# Tuning an antibody against an S4 domain protein

The target is an RNA-binding S4 domain-containing protein: MPIIEFTLAEGSPFIEVNQLLKATGVCDSGGAGKMLVAEGHVSVGGEIETRKTAKIRPGQIVTCGDVRIVVRAS

The starting binder is an antibody Fv: VH: EVQLVESGGGLMRPGGSLKLSCAASGFTFSDYIMSWVRQTPEKRLEWVAYILVNGKTKYYADTEKGRFTISRDNAKNTLYLQLSSLKIEDTAMYYCVRKNYLESAWDYWGQGTSVTVSS VL: DIKMTQSPSSMYASLGERVTFTCKASQDIDTWLSWFQQRPGKSPKTLIYRATNLHDGVPSRFSGSGSGQDYSLTISSLEYEDMGVYFCLQQASNNPTFGGGTKLELK

In silico complex, binder last:
């Protein structure tokens, strides 16, 4: 399974979940990321996330299928 | 129908280079993680590399880091593997494999392209 | 790396028998395990993903089970078309690894 450490941009307190999926290579657009969320494929902290632009902060773990994303502060 | 067709294999001497290609059709290529897997003459399966959907996030087997480069061209529905500094132990059938990461399933395999490295 | 052990390297069985293949991981892989069949002269074909899920088009005589480090693939009643080599694969890390395979031969 892909296990990705994603570091937030300097000065950014969060990233939107759809943009995180794009930035890590899970999908090729923010719109595709929104669809993955809407279809129930994405979990945050082990719970299904349905908010298409939910804010993801340092220390949170996002999963989509067998891809794991660990979000870190800059 | 899903099709994966590998090409670019051949007979090489140690130290040589090859670029393998895999032409994909019958599915939305940019929705899938793609992988290279090789099968040795002893019939062992060895994972070589995989590449995420956007073509930027890549993972390599520990023994192949620095010698092999995986890439993809989503506009051409093509997966690549650049083999460099070839060794005799790189002799294998090289398979292109599609991964549905939502199901964690390596679900379609090509027919393979043969690479033989000998002196 | 996570080592996957498949033993023995070959088995013999008769048509209609129940056949069980085993795969052991060097550490807990939390059901991130797939099974593949390779028939003579063919590419590998996916049977099972996530330890227990049948891939589309796979006959229901195939089933997967296990957890932690220990996994099994069962053929409930062996058919002639089931001859070949069976491989497991772990996907619990960034470095997927295959077992060495078990060859199934008819008596």
């Amino acid at each position: 399974m892909p296990i990705i450490e994603f570091t937030l941009a300097e000065g950014s307190p969060f990233i939107e979940v759809n943009q995180l999926l794009k930035a890590t290579g899970v999908c090729d657009s923010g719109g595709a990321g929104k669809m993955l969320v809407a279809e129930g494929h994405v979990s945050v902290g082990g719970e299904i996330e349905t908010r298409k632009t939910a804010k993801i902060r340092p220390g949170q773990i996002v999963t989509c299928g067998d891809v794991r994303i660990v979000v870190r502060a800059s | 129908e899903v099709q994966l067709v590998e090409s670019g294999g051949g007979l090489m001497r140690p130290g040589g280079s090859l670029k393998l290609s895999c032409a994909a059709s019958g599915f939305t290529f940019s929705d899938y993680i793609m992988s290279w897997v090789r099968q040795t003459p002893e019939k062992r399966l060895e994972w070589v590399a995989y590449i995420l959907v956007n073509g930027k996030t890549k993972y390599y087997a520990d023994t192949e880091k620095g010698r092999f480069t995986i890439s993809r061209d989503n506009a051409k529905n093509t997966l690549y593997l650049q083999l460099s500094s070839l060794k005799i132990e790189d002799t294998a059938m090289y398979y292109c494999v599609r991964k549905n990461y939502l199901e964690s399933a390596w679900d379609y395999w090509g027919q393979g392209t043969s690479v033989t490295v000998s002196s | 790396d996570i080592k996957m052990t498949q033993s023995p390297s070959s088995m013999y069985a008769s048509l209609g028998e129940r056949v069980t293949f085993t795969c052991k991981a060097s550490q807990d892989i939390d059901t991130w395990l797939s099974w593949f069949q390779q028939r003579p002269g063919k590419s590998p074909k996916t049977l099972i993903y996530r330890a227990t899920n049948l891939h589309d088009g796979v006959p229901s005589r195939f089933s997967g089970s296990g957890s932690g480090q220990d996994y099994s693939l069962t053929i409930s009643s062996l058919e002639y078309e089931d001859m070949g080599v069976y491989f497991c694969l772990q996907q619990a890390s960034n470095n997927p690894t295959f077992g060495g395979g078990t060859k199934l031969e008819l008596k």

Numbering runs sequentially along each chain, without an antibody numbering scheme. The site spans the target's N-terminus (M1 to I4), the stretch from K22 to D28, L36 and H41, and the turn from C64 to V67. At the start, CDR-H2 lies against target P2 and G25, CDR-H3 reaches target V26 and D66, and the light chain meets target M1 and I3.

All structures here are predicted, and every outcome is computed from them rather than measured. Each variant is built on and compared with the best design so far, the incumbent.

## CDR-H2 and the tip of CDR-H3

Heavy-chain Y50F, V53F and L102N together rank far lower than the start. Originally, heavy-chain Y50 rests on target P2, V53 on V26 and C27, and L102 on L36 and H41. The variant has no reliable pose, so the cause is a guess: phenylalanine may crowd position 53, or asparagine may be too polar for 102.

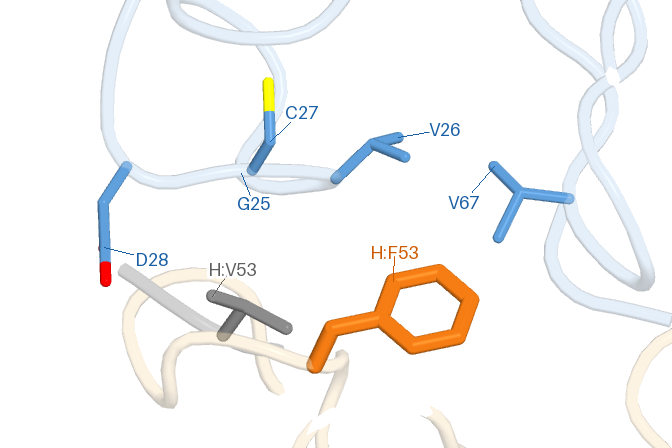
Heavy-chain V53F near target G25 to D28 and V67, with the old side chain gray, the new one orange and the target blue. In every panel, a dashed line is a polar contact in that particular model; the text follows the consensus of the predictions, so the two can differ.

With heavy-chain L102R and light-chain W32D, predicted affinity decreases sharply. Both put charges where hydrophobic side chains meet the target, and the aspartate replaces a ring lying against target M1 and the acidic D66. Repulsion is plausible, but the placement is too uncertain to show it.

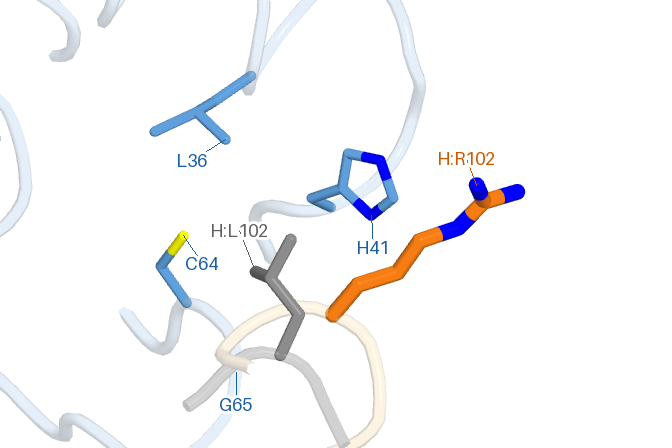
Heavy-chain L102R beside target L36, H41, C64 and G65.

Heavy-chain S30R plus V53E is computed to be strongly unfavorable. Heavy-chain S30 only grazes target D28, with which an arginine could in principle pair. Glutamate, however, brings a charge to the valine's spot against target V26 and C27, which may be costly. No dependable pose emerges to check either idea.

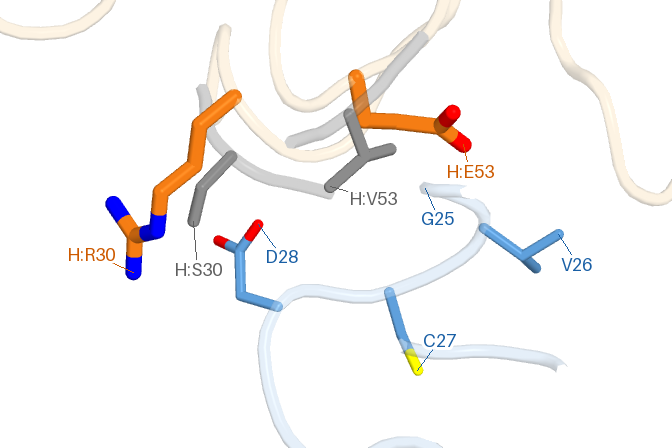
Heavy-chain V53E and S30R with target G25, V26, C27 and D28.

The modelled interaction gets much weaker with heavy-chain L52R and N54F. The original residues both lie against target G25, and the leucine also covers P2. Glycine lets neighbors come close to the backbone, so larger side chains may not fit, though the variant's own contacts cannot be trusted.

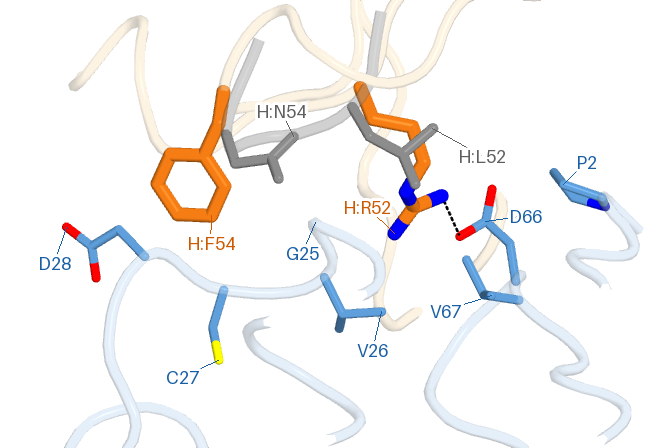
Heavy-chain L52R and N54F near target P2, G25 to D28, D66 and V67.

## Around target V26 and P2

Heavy-chain V53P with Y101F ranks higher, and both changes carry forward. The phenylalanine gives up the tyrosine's hydrogen bond to the target V26 backbone, but keeps the V26 and V67 packing and the backbone bond with D66, and adds C64. A nonpolar ring seems to suit that greasy patch.

Proline has no backbone NH, and position 53 loses its bond with target G25 while still touching V26. Next door, heavy-chain N54 gains hydrogen bonds to the backbone of target K22, G25 and C27. The loop may be better seated, but neither change is tested alone.

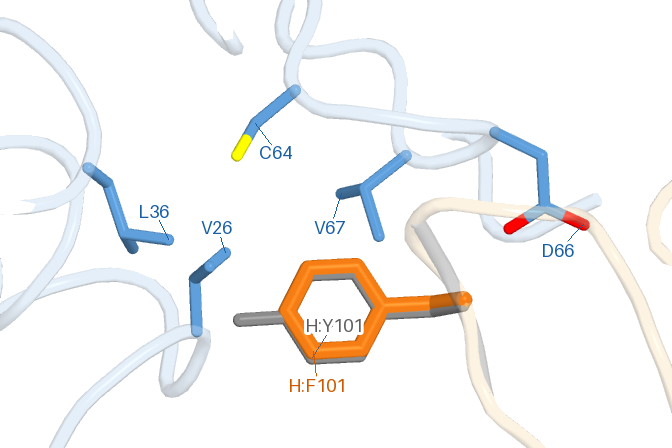
Heavy-chain Y101F among target V26, L36, C64, D66 and V67.

Combining heavy-chain L52P and Y59L lowers predicted affinity greatly. Position 52 lets go of target P2 and G25. The new leucine at 59 touches target M1 and P2 but lacks a hydroxyl to bond with the I3 backbone. The binder shifts, gaining contacts at target D66 while heavy-chain N54 loses its bonds to K22 and G25.

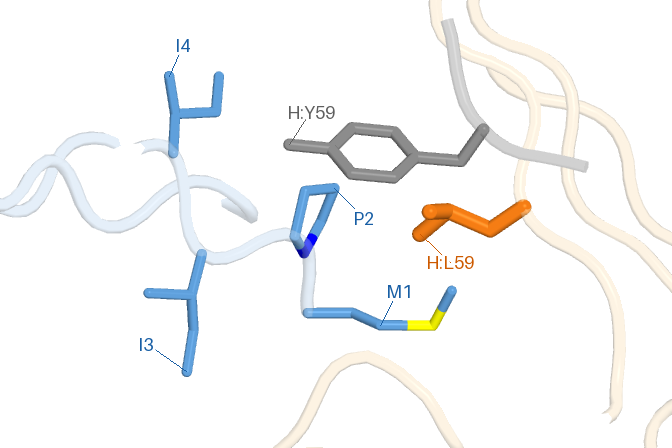
Heavy-chain Y59L alongside target M1, P2, I3 and I4.

A variant carrying heavy-chain Y50W and L52F with light-chain N94R ranks lower. The bigger rings touch more: position 50 adds target M1, and 52 adds I4, V26 and V67. Yet heavy-chain N54 loses its bonds to target K22 and C27, and light-chain 94 its bond to the I3 backbone. The added bulk may disturb the seating of CDR-H2.

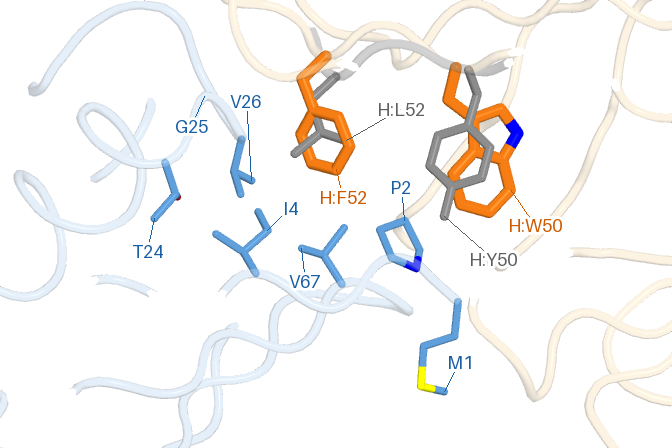
Heavy-chain L52F and Y50W with target M1, P2, I4, T24 to V26 and V67.

Heavy-chain L52E and F101L, joined by light-chain N94Y, are computed to be highly unfavorable. The prediction settles on no convincing arrangement. A charge against target P2 and G25, or losing the ring against V26, C64 and V67, could be responsible, as could a bulky tyrosine beside target I3.

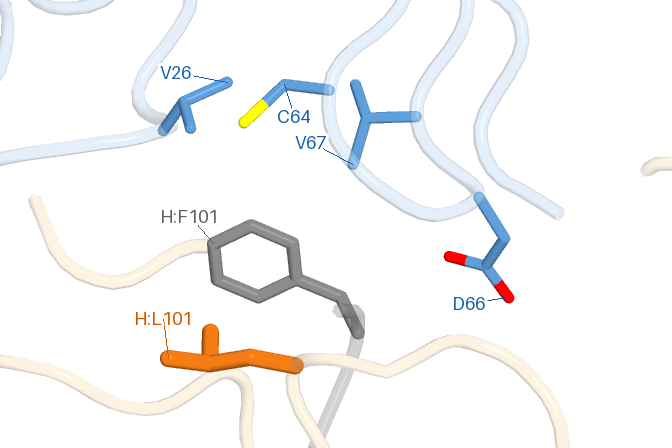
Heavy-chain F101L, overlaid on the incumbent's pose, with target V26, C64, D66 and V67.

Heavy-chain P53V, a reversion, paired with light-chain Q91T makes the modelled interaction far weaker. Valine recovers its backbone bond with target G25, but heavy-chain N54 loses its bonds to G25 and C27 and its contact with D28. The threonine keeps the backbone bond with target M1. This hints that proline helps position its neighbor, although the light-chain change may contribute.

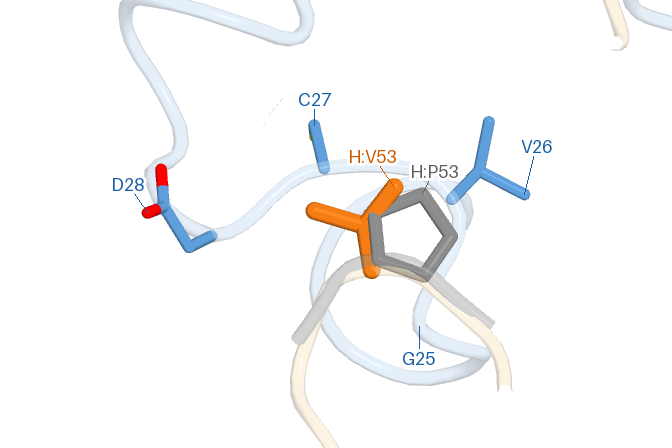
Heavy-chain P53V beside target G25, V26, C27 and D28.

Predicted affinity falls steeply with heavy-chain Y50W and F101T plus light-chain S93L. Threonine is probably too small and polar to replace the ring against target V26, C64 and V67. The other changes add bulk near target P2 and M1, and without a trustworthy pose their effects cannot be separated.

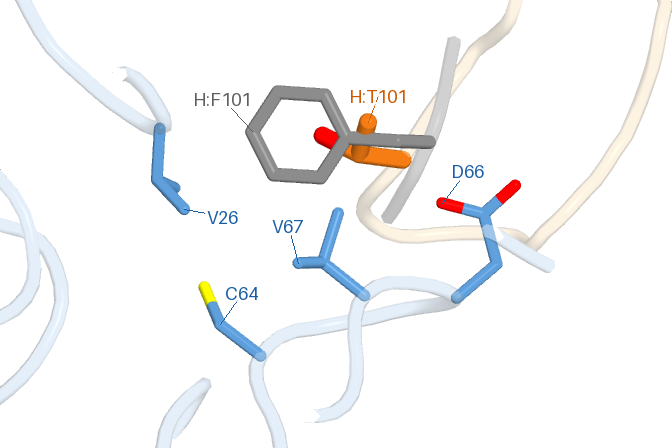
Heavy-chain F101T with target V26, C64, D66 and V67.

## Target D66 and the N-terminus

Heavy-chain K99Y and light-chain W32Y increase predicted affinity, making this variant the incumbent. The lysine's salt bridge with target D66 gives way to a tyrosine that both hydrogen-bonds to it and lies against it. The smaller light-chain ring stays on target M1 but leaves D66, which gains a bond from light-chain Q91. Neutral donors appear to serve this aspartate well. Elsewhere, heavy-chain I33 reaches target P2 and framework N74 bonds to target D28.

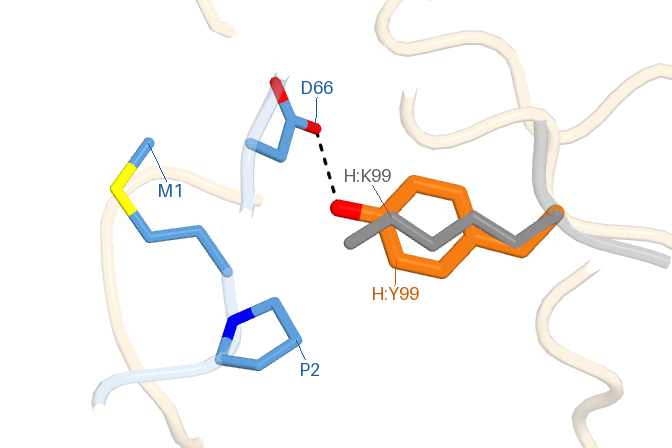
Heavy-chain K99Y near target M1, P2 and D66.

Heavy-chain K56A with light-chain Q91H and N94I ranks higher, and all three are kept. Histidine preserves the glutamine's bonds with target M1 and D66. Isoleucine drops the bond to the target I3 backbone but still packs there, a reasonable hydrophobic match. Heavy-chain 56 only brushes the target before and after. The contacts do not clearly explain the gain.

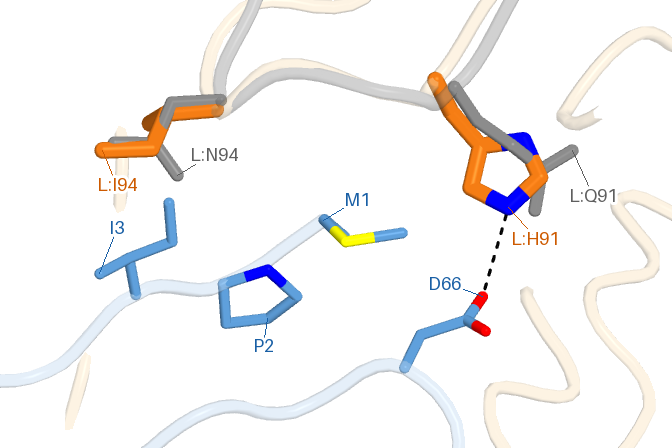
Light-chain Q91H and N94I with target M1, P2, I3 and D66.

## The G25 loop and target M1

The modelled interaction weakens with heavy-chain P53S and T57I. Serine trades proline's packing on target V26 for bonds to the G25 and V26 backbone. Isoleucine touches target I4 and T24 but cannot make threonine's hydrogen bond to the T24 backbone. Losing either that bond or proline's rigidity could outweigh the new contacts.

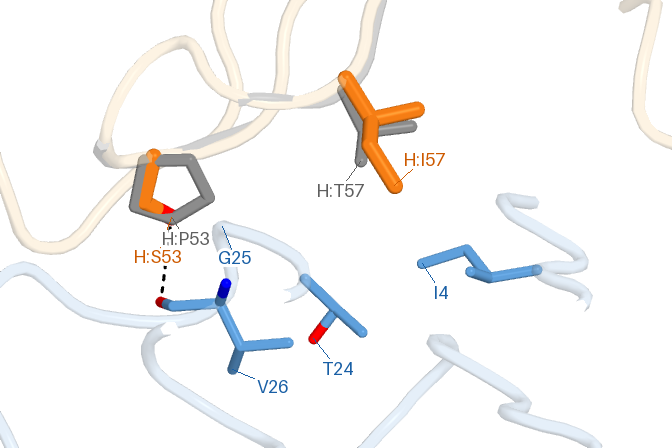
Heavy-chain P53S and T57I beside target I4, T24, G25 and V26.

Light-chain D30G and A92Y leave predicted affinity about the same, so the incumbent stays. Position 30 has no lasting contact in either form. The tyrosine settles against target M1, which alanine only skims, while heavy-chain Y50 loses a bond to the M1 backbone. These effects may cancel.

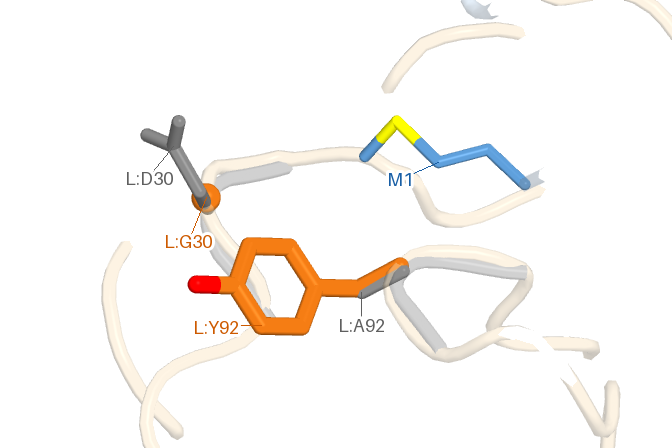
Light-chain A92Y and D30G with target M1.

Heavy-chain L52W together with light-chain S93G ranks far lower. Tryptophan extends the leucine's contacts to target I4, T24, V26 and V67, and glycine retains the backbone bond with M1. But heavy-chain I33 leaves target P2, and heavy-chain Y50 and N54 lose their bonds to M1 and K22, respectively. As with phenylalanine, a large ring at 52 seems to displace its neighbors, though glycine may also loosen CDR-L3.

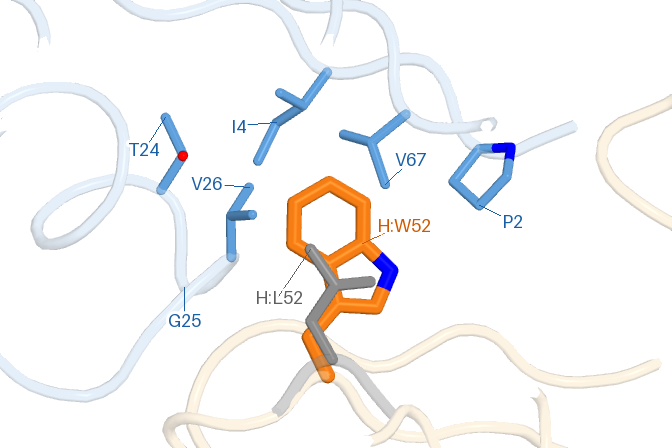
Heavy-chain L52W among target P2, I4, T24, G25, V26 and V67.

## What this target wants

The best design carries heavy-chain V53P, K56A, K99Y and Y101F and light-chain W32Y, Q91H and N94I. It ranks far higher than the start, with a confidently predicted interface: VH: EVQLVESGGGLMRPGGSLKLSCAASGFTFSDYIMSWVRQTPEKRLEWVAYILPNGATKYYADTEKGRFTISRDNAKNTLYLQLSSLKIEDTAMYYCVRYNFLESAWDYWGQGTSVTVSS VL: DIKMTQSPSSMYASLGERVTFTCKASQDIDTYLSWFQQRPGKSPKTLIYRATNLHDGVPSRFSGSGSGQDYSLTISSLEYEDMGVYFCLQHASINPTFGGGTKLELK

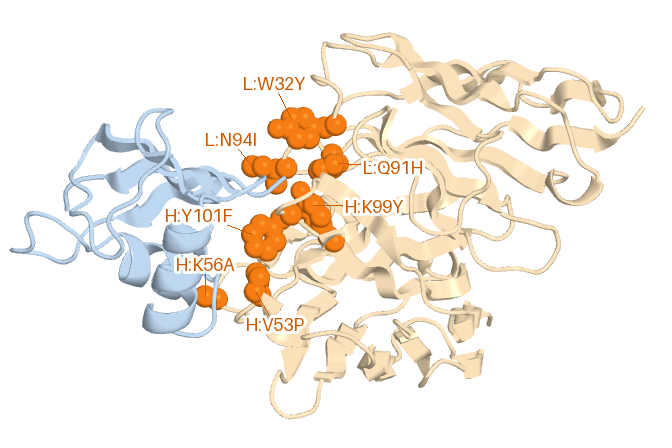
The whole final complex, with the target pale blue, the binder pale orange and side chains that differ from the start as orange spheres.

Because changes always come in groups, preferences at single positions are inferences. The predictions favor a compact CDR-H2 against the target backbone: heavy-chain L52 over target P2 and G25, proline at 53, and N54, T57 and Y59 supplying hydrogen bonds. In CDR-H3 they favor phenylalanine at 101 against target V26, C64 and V67, and leucine at 102 against L36 and H41.

Around target D66, they favor hydrogen-bond donors at heavy-chain Y99 and S104 and light-chain H91, with no need for the original salt bridge. Along the target's N-terminus, heavy-chain Y50 covers P2, light-chain Y32 and the CDR-L3 backbone hold M1, and light-chain I94 meets I3.

The predictions disfavor variants with charges at heavy-chain 52, 53 or 102, large rings at 52, or no ring at 101. Above all, they argue against adding contact area at the expense of CDR-H2's hydrogen bonds to the target backbone.